The target is the heme utilization cytosolic carrier protein HutX from Succinivibrio.

Target sequence: MNELKTKIDEIVSSDKCMGLLMLKNALKVSELEVLQNLDEKKTLILGIAYFDKVWEFLTTFKKLTLFLEKEGNIFEIDTRIGSGKDGMGYFNLFEKGCLNGHLVKDSVSHIALLKLPFMHLTSYQVVFLGKDGNSIFSLYLGRENHQHDESEIEKFMSFILNNKD

Starting binder: MIDDDFDDDDDDGRRRRITVTVSKEDVEKLIEESDSSFSLYYLLMYYAYNDPPLKGMSPVELALWRVVDVEETGDDSSYTFTFER

Computed backbone of the complex, before any changes:
Amino acid sequence: MNELKTKIDEIVSSDKCMGLLMLKNALKVSELEVLQNLDEKKTLILGIAYFDKVWEFLTTFKKLTLFLEKEGNIFEIDTRIGSGKDGMGYFNLFEKGCLNGHLVKDSVSHIALLKLPFMHLTSYQVVFLGKDGNSIFSLYLGRENHQHDESEIEKFMSFILNNKD
Amino acid sequence: MIDDDFDDDDDDGRRRRITVTVSKEDVEKLIEESDSSFSLYYLLMYYAYNDPPLKGMSPVELALWRVVDVEETGDDSSYTFTFER
């Protein structure tokens, strides 16, 4: 019996789940270990070879919320995701009006897309995981008046289902 | 808010736990105030400033605490959050 999966299922089904970070902290495992035990219909885990495919997908959304935590500092930034270019050892983001920066692709071990409860709400996120199996940053589908756009949900879920092996 | 409970000896100096009980109404207000995304940070900061034993903690101390459990009270009017550091 997979005890970890059983504990995850109990929390996720209970309306008491507070997302991926709460699950990893409650169960004392990596975020990747949690992801590997979530419902396969709602979770897609990809290797770094899929970085460009996932990034291109992210550019199709009107607005996403960047979530970044570092040493207890939390940044939540509503932004647009633009195309990037490899160069000088980085994936470079220069598009005006979009998230800018320089990403080290080799710092990413996996990319996960998931639908997961947060209390009585549902979240949809893309998580870029580091080599320790924990998030470097993530991007959430935004809400307008506390609701997601149904067409964006459909697109997100279709990506998860169509990119299963 | 009905009561708070500070229980810091659960893990022999390695982990500390506290509990905070919050009405569902207050949780909904916090969600409305966040506007765009629901986050653990807003919950922690809201209750740290308004509820013993977290009242008066510095932001650095608050950043060490993580939610590890949520239970509903028996009358279904509140949540009890368990924080661990």

Every structure and every effect on binding described here comes from computation, not experiment.

## Two strand positions

The binder's Tyr79 rests on the target's Met119, and its Glu84 forms a salt bridge with the target's Lys28. What does Y79A/E84Q do?

It is predicted to be damaging, and no reliable binding arrangement emerges. Losing the ring, the charge or both could be responsible.

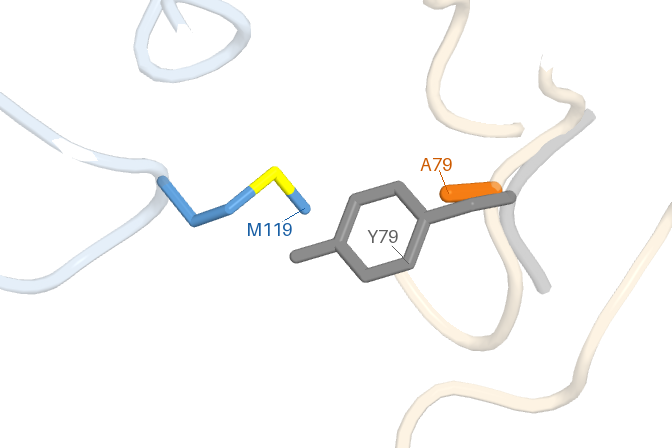
Y79A by the target's Met119, overlaid on the earlier pose, with old side chains gray, new ones orange and target residues blue. Here and below, any dashes link polar atoms that lie close in one sampled model; the text goes by what most predictions agree on, which may be fewer bonds.

## Smaller hydrophobic side chains

The binder's Ile31 and Val67 touch the target's Leu121 and Met18, respectively. How does I31V/V67A fare?

It scores below the starting design, with no dependable placement on the target. Trimming two nonpolar contacts at once may leave too little grip.

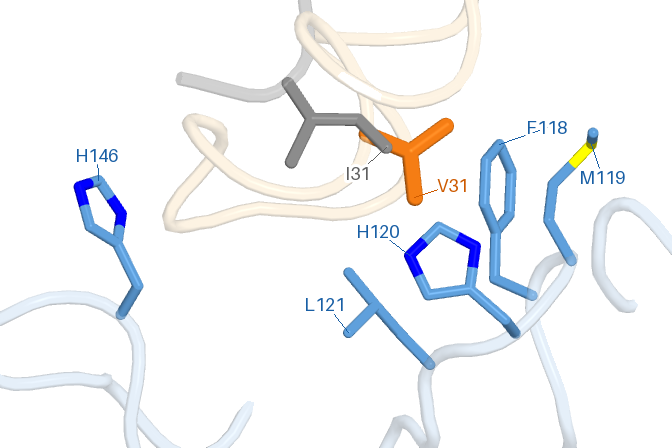
I31V near the target's Phe118, Met119 and Leu121.

## Position 42

Tyr42, in the binder's second helix, only grazes the target's Glu76. Does Y42R make a difference?

The change is predicted to be tolerated but is not kept. Arginine hardly reaches Glu76 either, so the opposite charges apparently go unused.

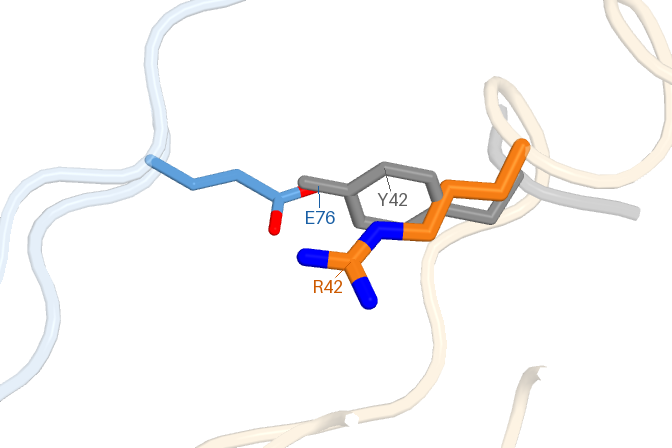
Y42R beside the target's Glu76.

## Beside the methionines

The binder's strand residues Val67 and Tyr79 lie against the target's Met18 and Met119, respectively. What follows from V67L/Y79F?

The variant scores level with the starting design, which stays. Leucine also reaches the target's Met22, and phenylalanine keeps the Met119 contact, suggesting that the tyrosine hydroxyl is dispensable.

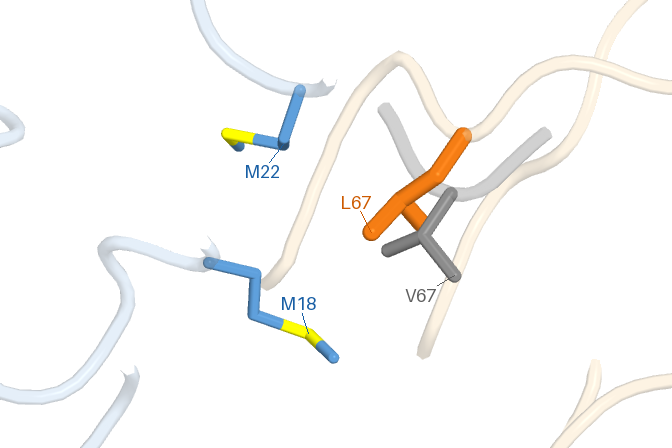
V67L with the target's Met18 and Met22.

## Shifting charges

The binder's Glu28 hydrogen-bonds to the target's His120, Ser39 brushes the target's Glu76 and Phe118, and Val70 meets the target's Lys16 and Met18. How does E28H/S39R/V70D compare?

It scores below the starting design and yields no trustworthy pose. Aspartate against a methionine is plausibly costly, but no change is tested alone.

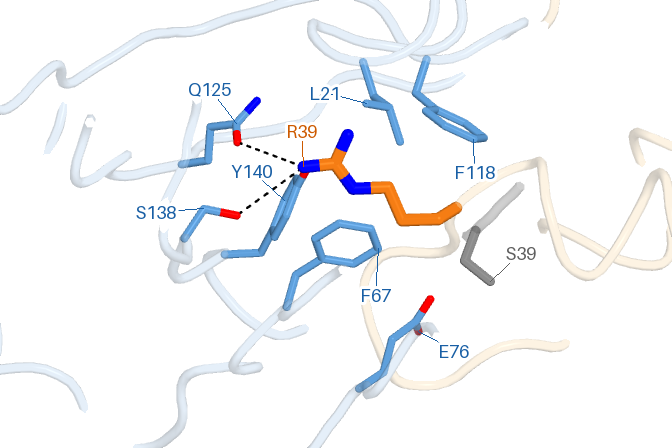
S39R near the target's Phe67, Glu76 and Phe118.

## Position 38

Phe38, in the binder's second helix, sits against the target's Phe118. What is the effect of F38R?

It is predicted to be advantageous, giving a new best design so far. The binder shifts, and arginine lies against the target's Leu21, Phe67 and Tyr140, hydrogen-bonds to Ser138 and Tyr140, and pairs with the target's Glu31. A long nonpolar stem with a charged tip probably suits this mixed surface.

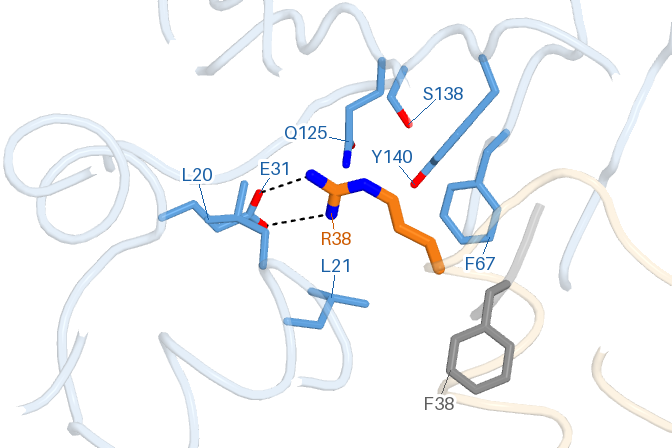
F38R among the target's Leu21, Glu31, Phe67 and Tyr140, with the old binder overlaid on the new pose.

## Two acidic residues

The binder's strand residue Glu72 skims the target's Lys16, while its loop residue Asp76 has no lasting contact. Where does E72D/D76G land?

It scores above the best design so far and is carried forward. Asp72 forms a salt bridge with Lys16 as the binder's Glu71 loses its own. The shorter acid may fit better, though glycine could also help the loop.

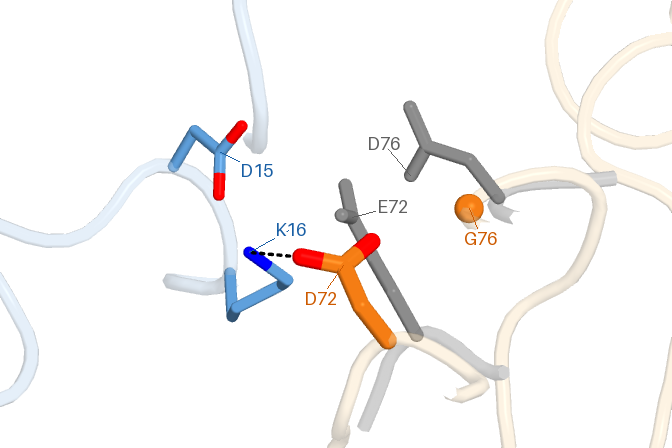
E72D/D76G, with the target's Asp15 and Lys16.

## A loop and a strand

The binder's loop residue Asp35 hydrogen-bonds to the target's Thr65 and pairs with Arg143, close to the like-charged Asp78. The binder's Val67 and Val68 touch the target's Met18 and Ala26, respectively. What about D35K/V67T/V68A?

This is predicted to be severely damaging. Lys35 trades Arg143 for Asp78, while Thr67 and Ala68 scarcely touch the target. The new salt bridge may not make up for the lost bonds and nonpolar packing.

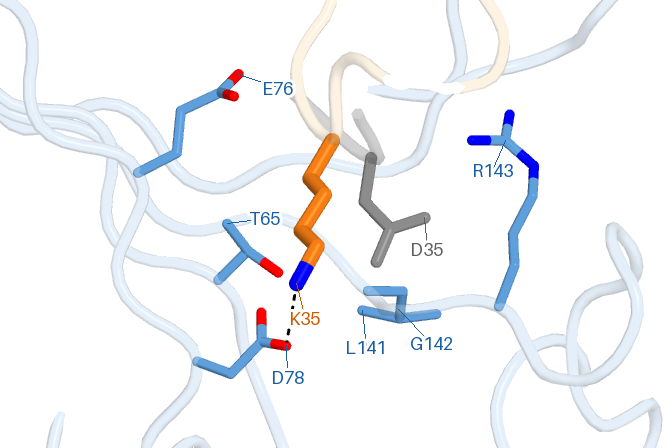
D35K near the target's Thr65, Asp78 and Arg143.

## Along the second helix

The binder's Ser37, Arg38 and Ser39 hydrogen-bond to the target's Tyr140, Ser138 and Glu76, respectively, and its Glu84 pairs with the target's Lys28. How does S37N/R38N/S39R/E84K perform?

It scores below the best design so far. Asn37 bonds to the target's Arg143 instead, Arg39 bonds to Glu76 only through backbone, and Lys84 loses contact. Asn38 gives up the target's Leu21 and Glu31, a likely cost given the earlier gain from arginine.

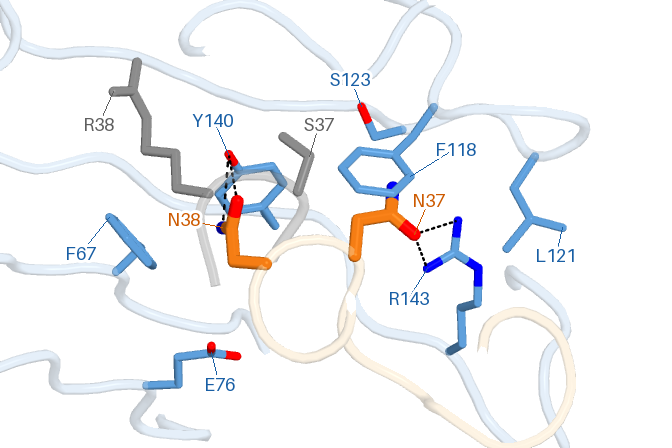
R38N and S37N near the target's Phe67, Tyr140 and Arg143.

## The third strand

The binder's Val67 touches the target's Met18, Asp69 grazes the target's Met22, and loop residue Arg15 has no regular partner. What comes of R15M/V67A/D69Q?

The variant is predicted to be advantageous and is adopted. Ala67 and Gln69 touch the methionines only lightly, and Met15 finds no partner, so these contacts do not explain the gain. V67A, seen earlier with I31V, is evidently acceptable here.

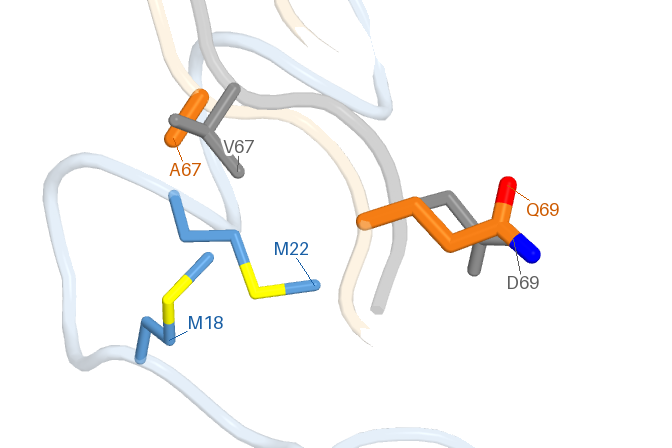
V67A and D69Q by the target's Met18 and Met22.

## Two helices and a strand

The binder's Val27 touches the target's Met119, and its Glu28 bonds to the target's His120. Its Tyr41 contacts the target's Leu21, Met22 and Asn25, and its Ala67 brushes nearby residues. How does V27A/E28H/Y41M/A67H rank?

It falls below the best design so far. His67 settles against the target's Met18 and Met22, but Ala27 and Met41 lose contact, and His28 touches His120 without the hydrogen bond. The losses probably outweigh the added packing.

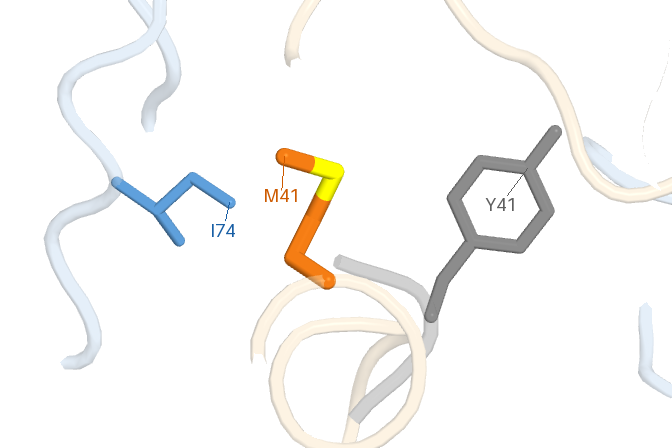
Y41M and the target's Ile74, with the old binder overlaid on the new pose.

## Positions 4, 28 and 36

The binder's Glu28 bonds to the target's His120, its loop residue Ser36 lies against the target's Phe67 and Tyr140, and its Asp4 makes no consistent contact. What does D4V/E28D/S36N bring?

It scores far below the best design so far. Val4 remains uninvolved, Asp28 hardly reaches His120, and Asn36 leaves the rings for the target's Glu76. The binder's Asp35 also loses its salt bridge. Shortening residue 28 may contribute, but is not isolated.

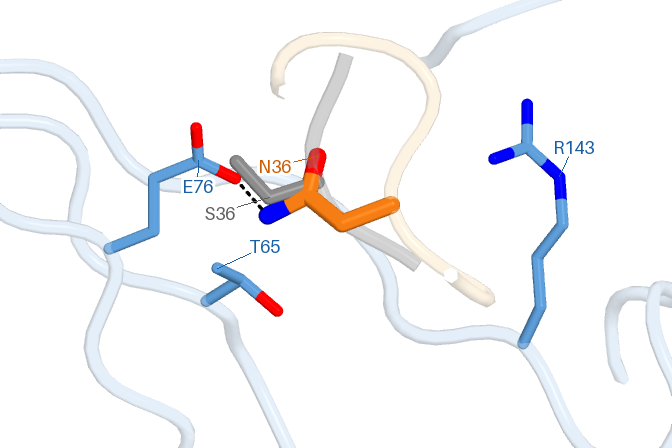
S36N near the target's Thr65, Glu76 and Arg143, with the old binder overlaid on the new pose.

## Position 69

The binder's Gln69 lightly touches the target's Met18 and Met22. Does Q69W matter?

It is predicted to be tolerated, and glutamine stays. Tryptophan reaches the target's Ile11, but this peripheral contact seems to add little.

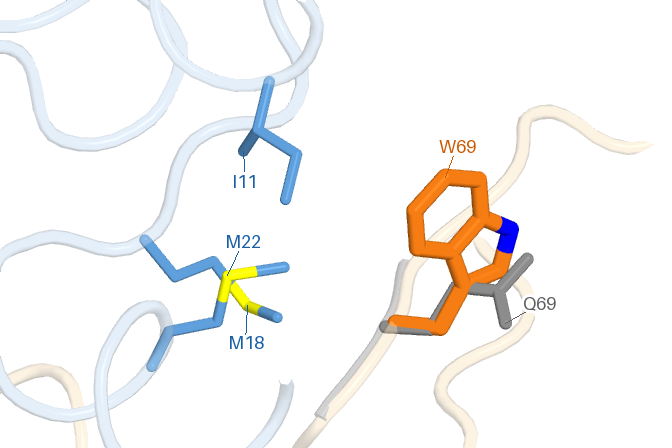
Q69W with the target's Ile11, Met18 and Met22.

## The loop between helices

The binder's Asp35 bonds to the target's Thr65 and Arg143 near Asp78, and its Ser36 rests on the target's Phe67 and Tyr140. What happens with D35I/S36N?

The pair scores above the best design so far and replaces it. The binder shifts, placing Ile35 against the target's Thr65, Phe67, Glu76 and Tyr140. Asn36 touches the target's Leu21 and Phe67 and hydrogen-bonds to Tyr140. Covering these rings plausibly repays the lost salt bridge, and the effect of S36N may depend on the accompanying changes.

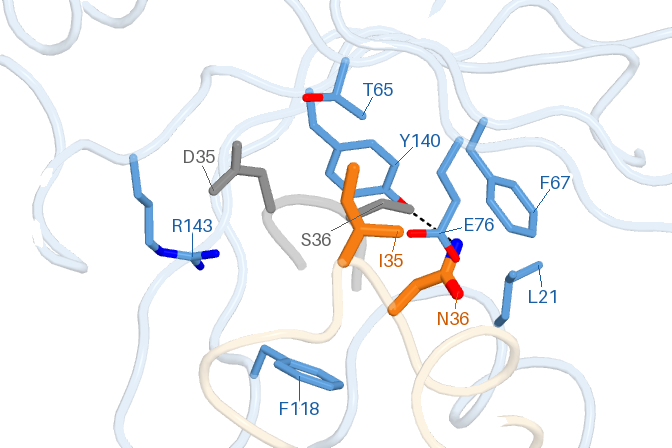
D35I and S36N among the target's Leu21, Thr65, Phe67 and Tyr140.

## Near the chain ends

The binder's Asp4, Asp7 and Met15 lack persistent contacts, while its Glu84 pairs with the target's Lys28. How does D4V/D7K/M15R/E84D do?

It is predicted to be advantageous and is kept. None of the new residues holds on to the target, and the Lys28 bridge disappears, so contacts leave the gain unexplained.

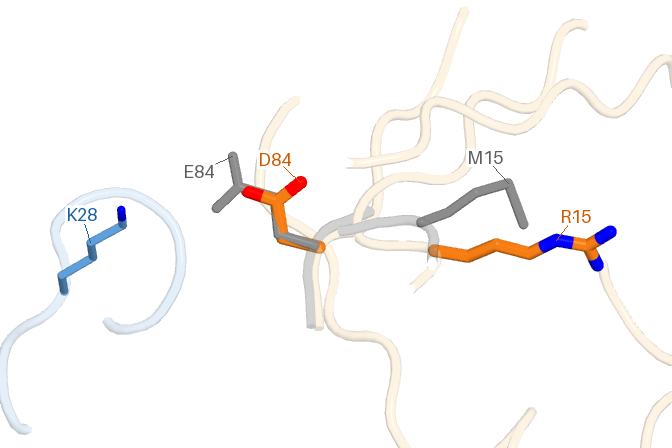
E84D and M15R, with the target's Lys28.

## What the target wants

The best design overall scores far above the start and has a confidently predicted interface. It carries D4V/D7K/D35I/S36N/F38R/V67A/D69Q/E72D/D76G/E84D.

Final binder: MIDVDFKDDDDDGRRRRITVTVSKEDVEKLIEESINSRSLYYLLMYYAYNDPPLKGMSPVELALWRAVQVEDTGDGSSYTFTFDR

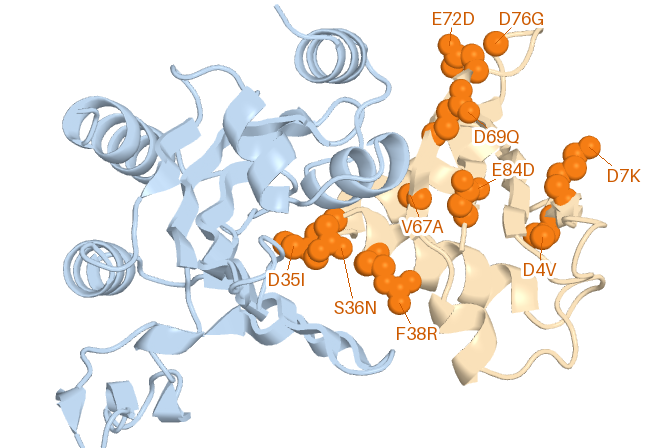
The final complex, with the target pale blue, the binder pale orange and changed side chains as orange spheres.

The predictions favor nonpolar cover for the target's exposed rings and methionines. The binder's Ile35 lies on Phe67 and Tyr140, its Ile31 and Leu40 on Phe118, and its Val70, Tyr79 and Phe81 on the Met18 and Met119 surface. Its Val68 covers the target's Asn25 and Ala26.

They also favor well-placed polar partners: the binder's Glu28 for His120, Asn36 for Tyr140, Ser39 for Glu76 and Asp72 for Lys16. Arginine at binder position 38, the only change that helps when tested alone, ends up against the target's Phe67 and paired with its Glu69.

Replacing the binder's Glu28, shrinking its residues 31, 38, 68 or 79, or putting arginine at 39 or aspartate at 70 looks best avoided, although these changes score lower only in combinations. Arginine at 42 and tryptophan at 69 bring no predicted benefit.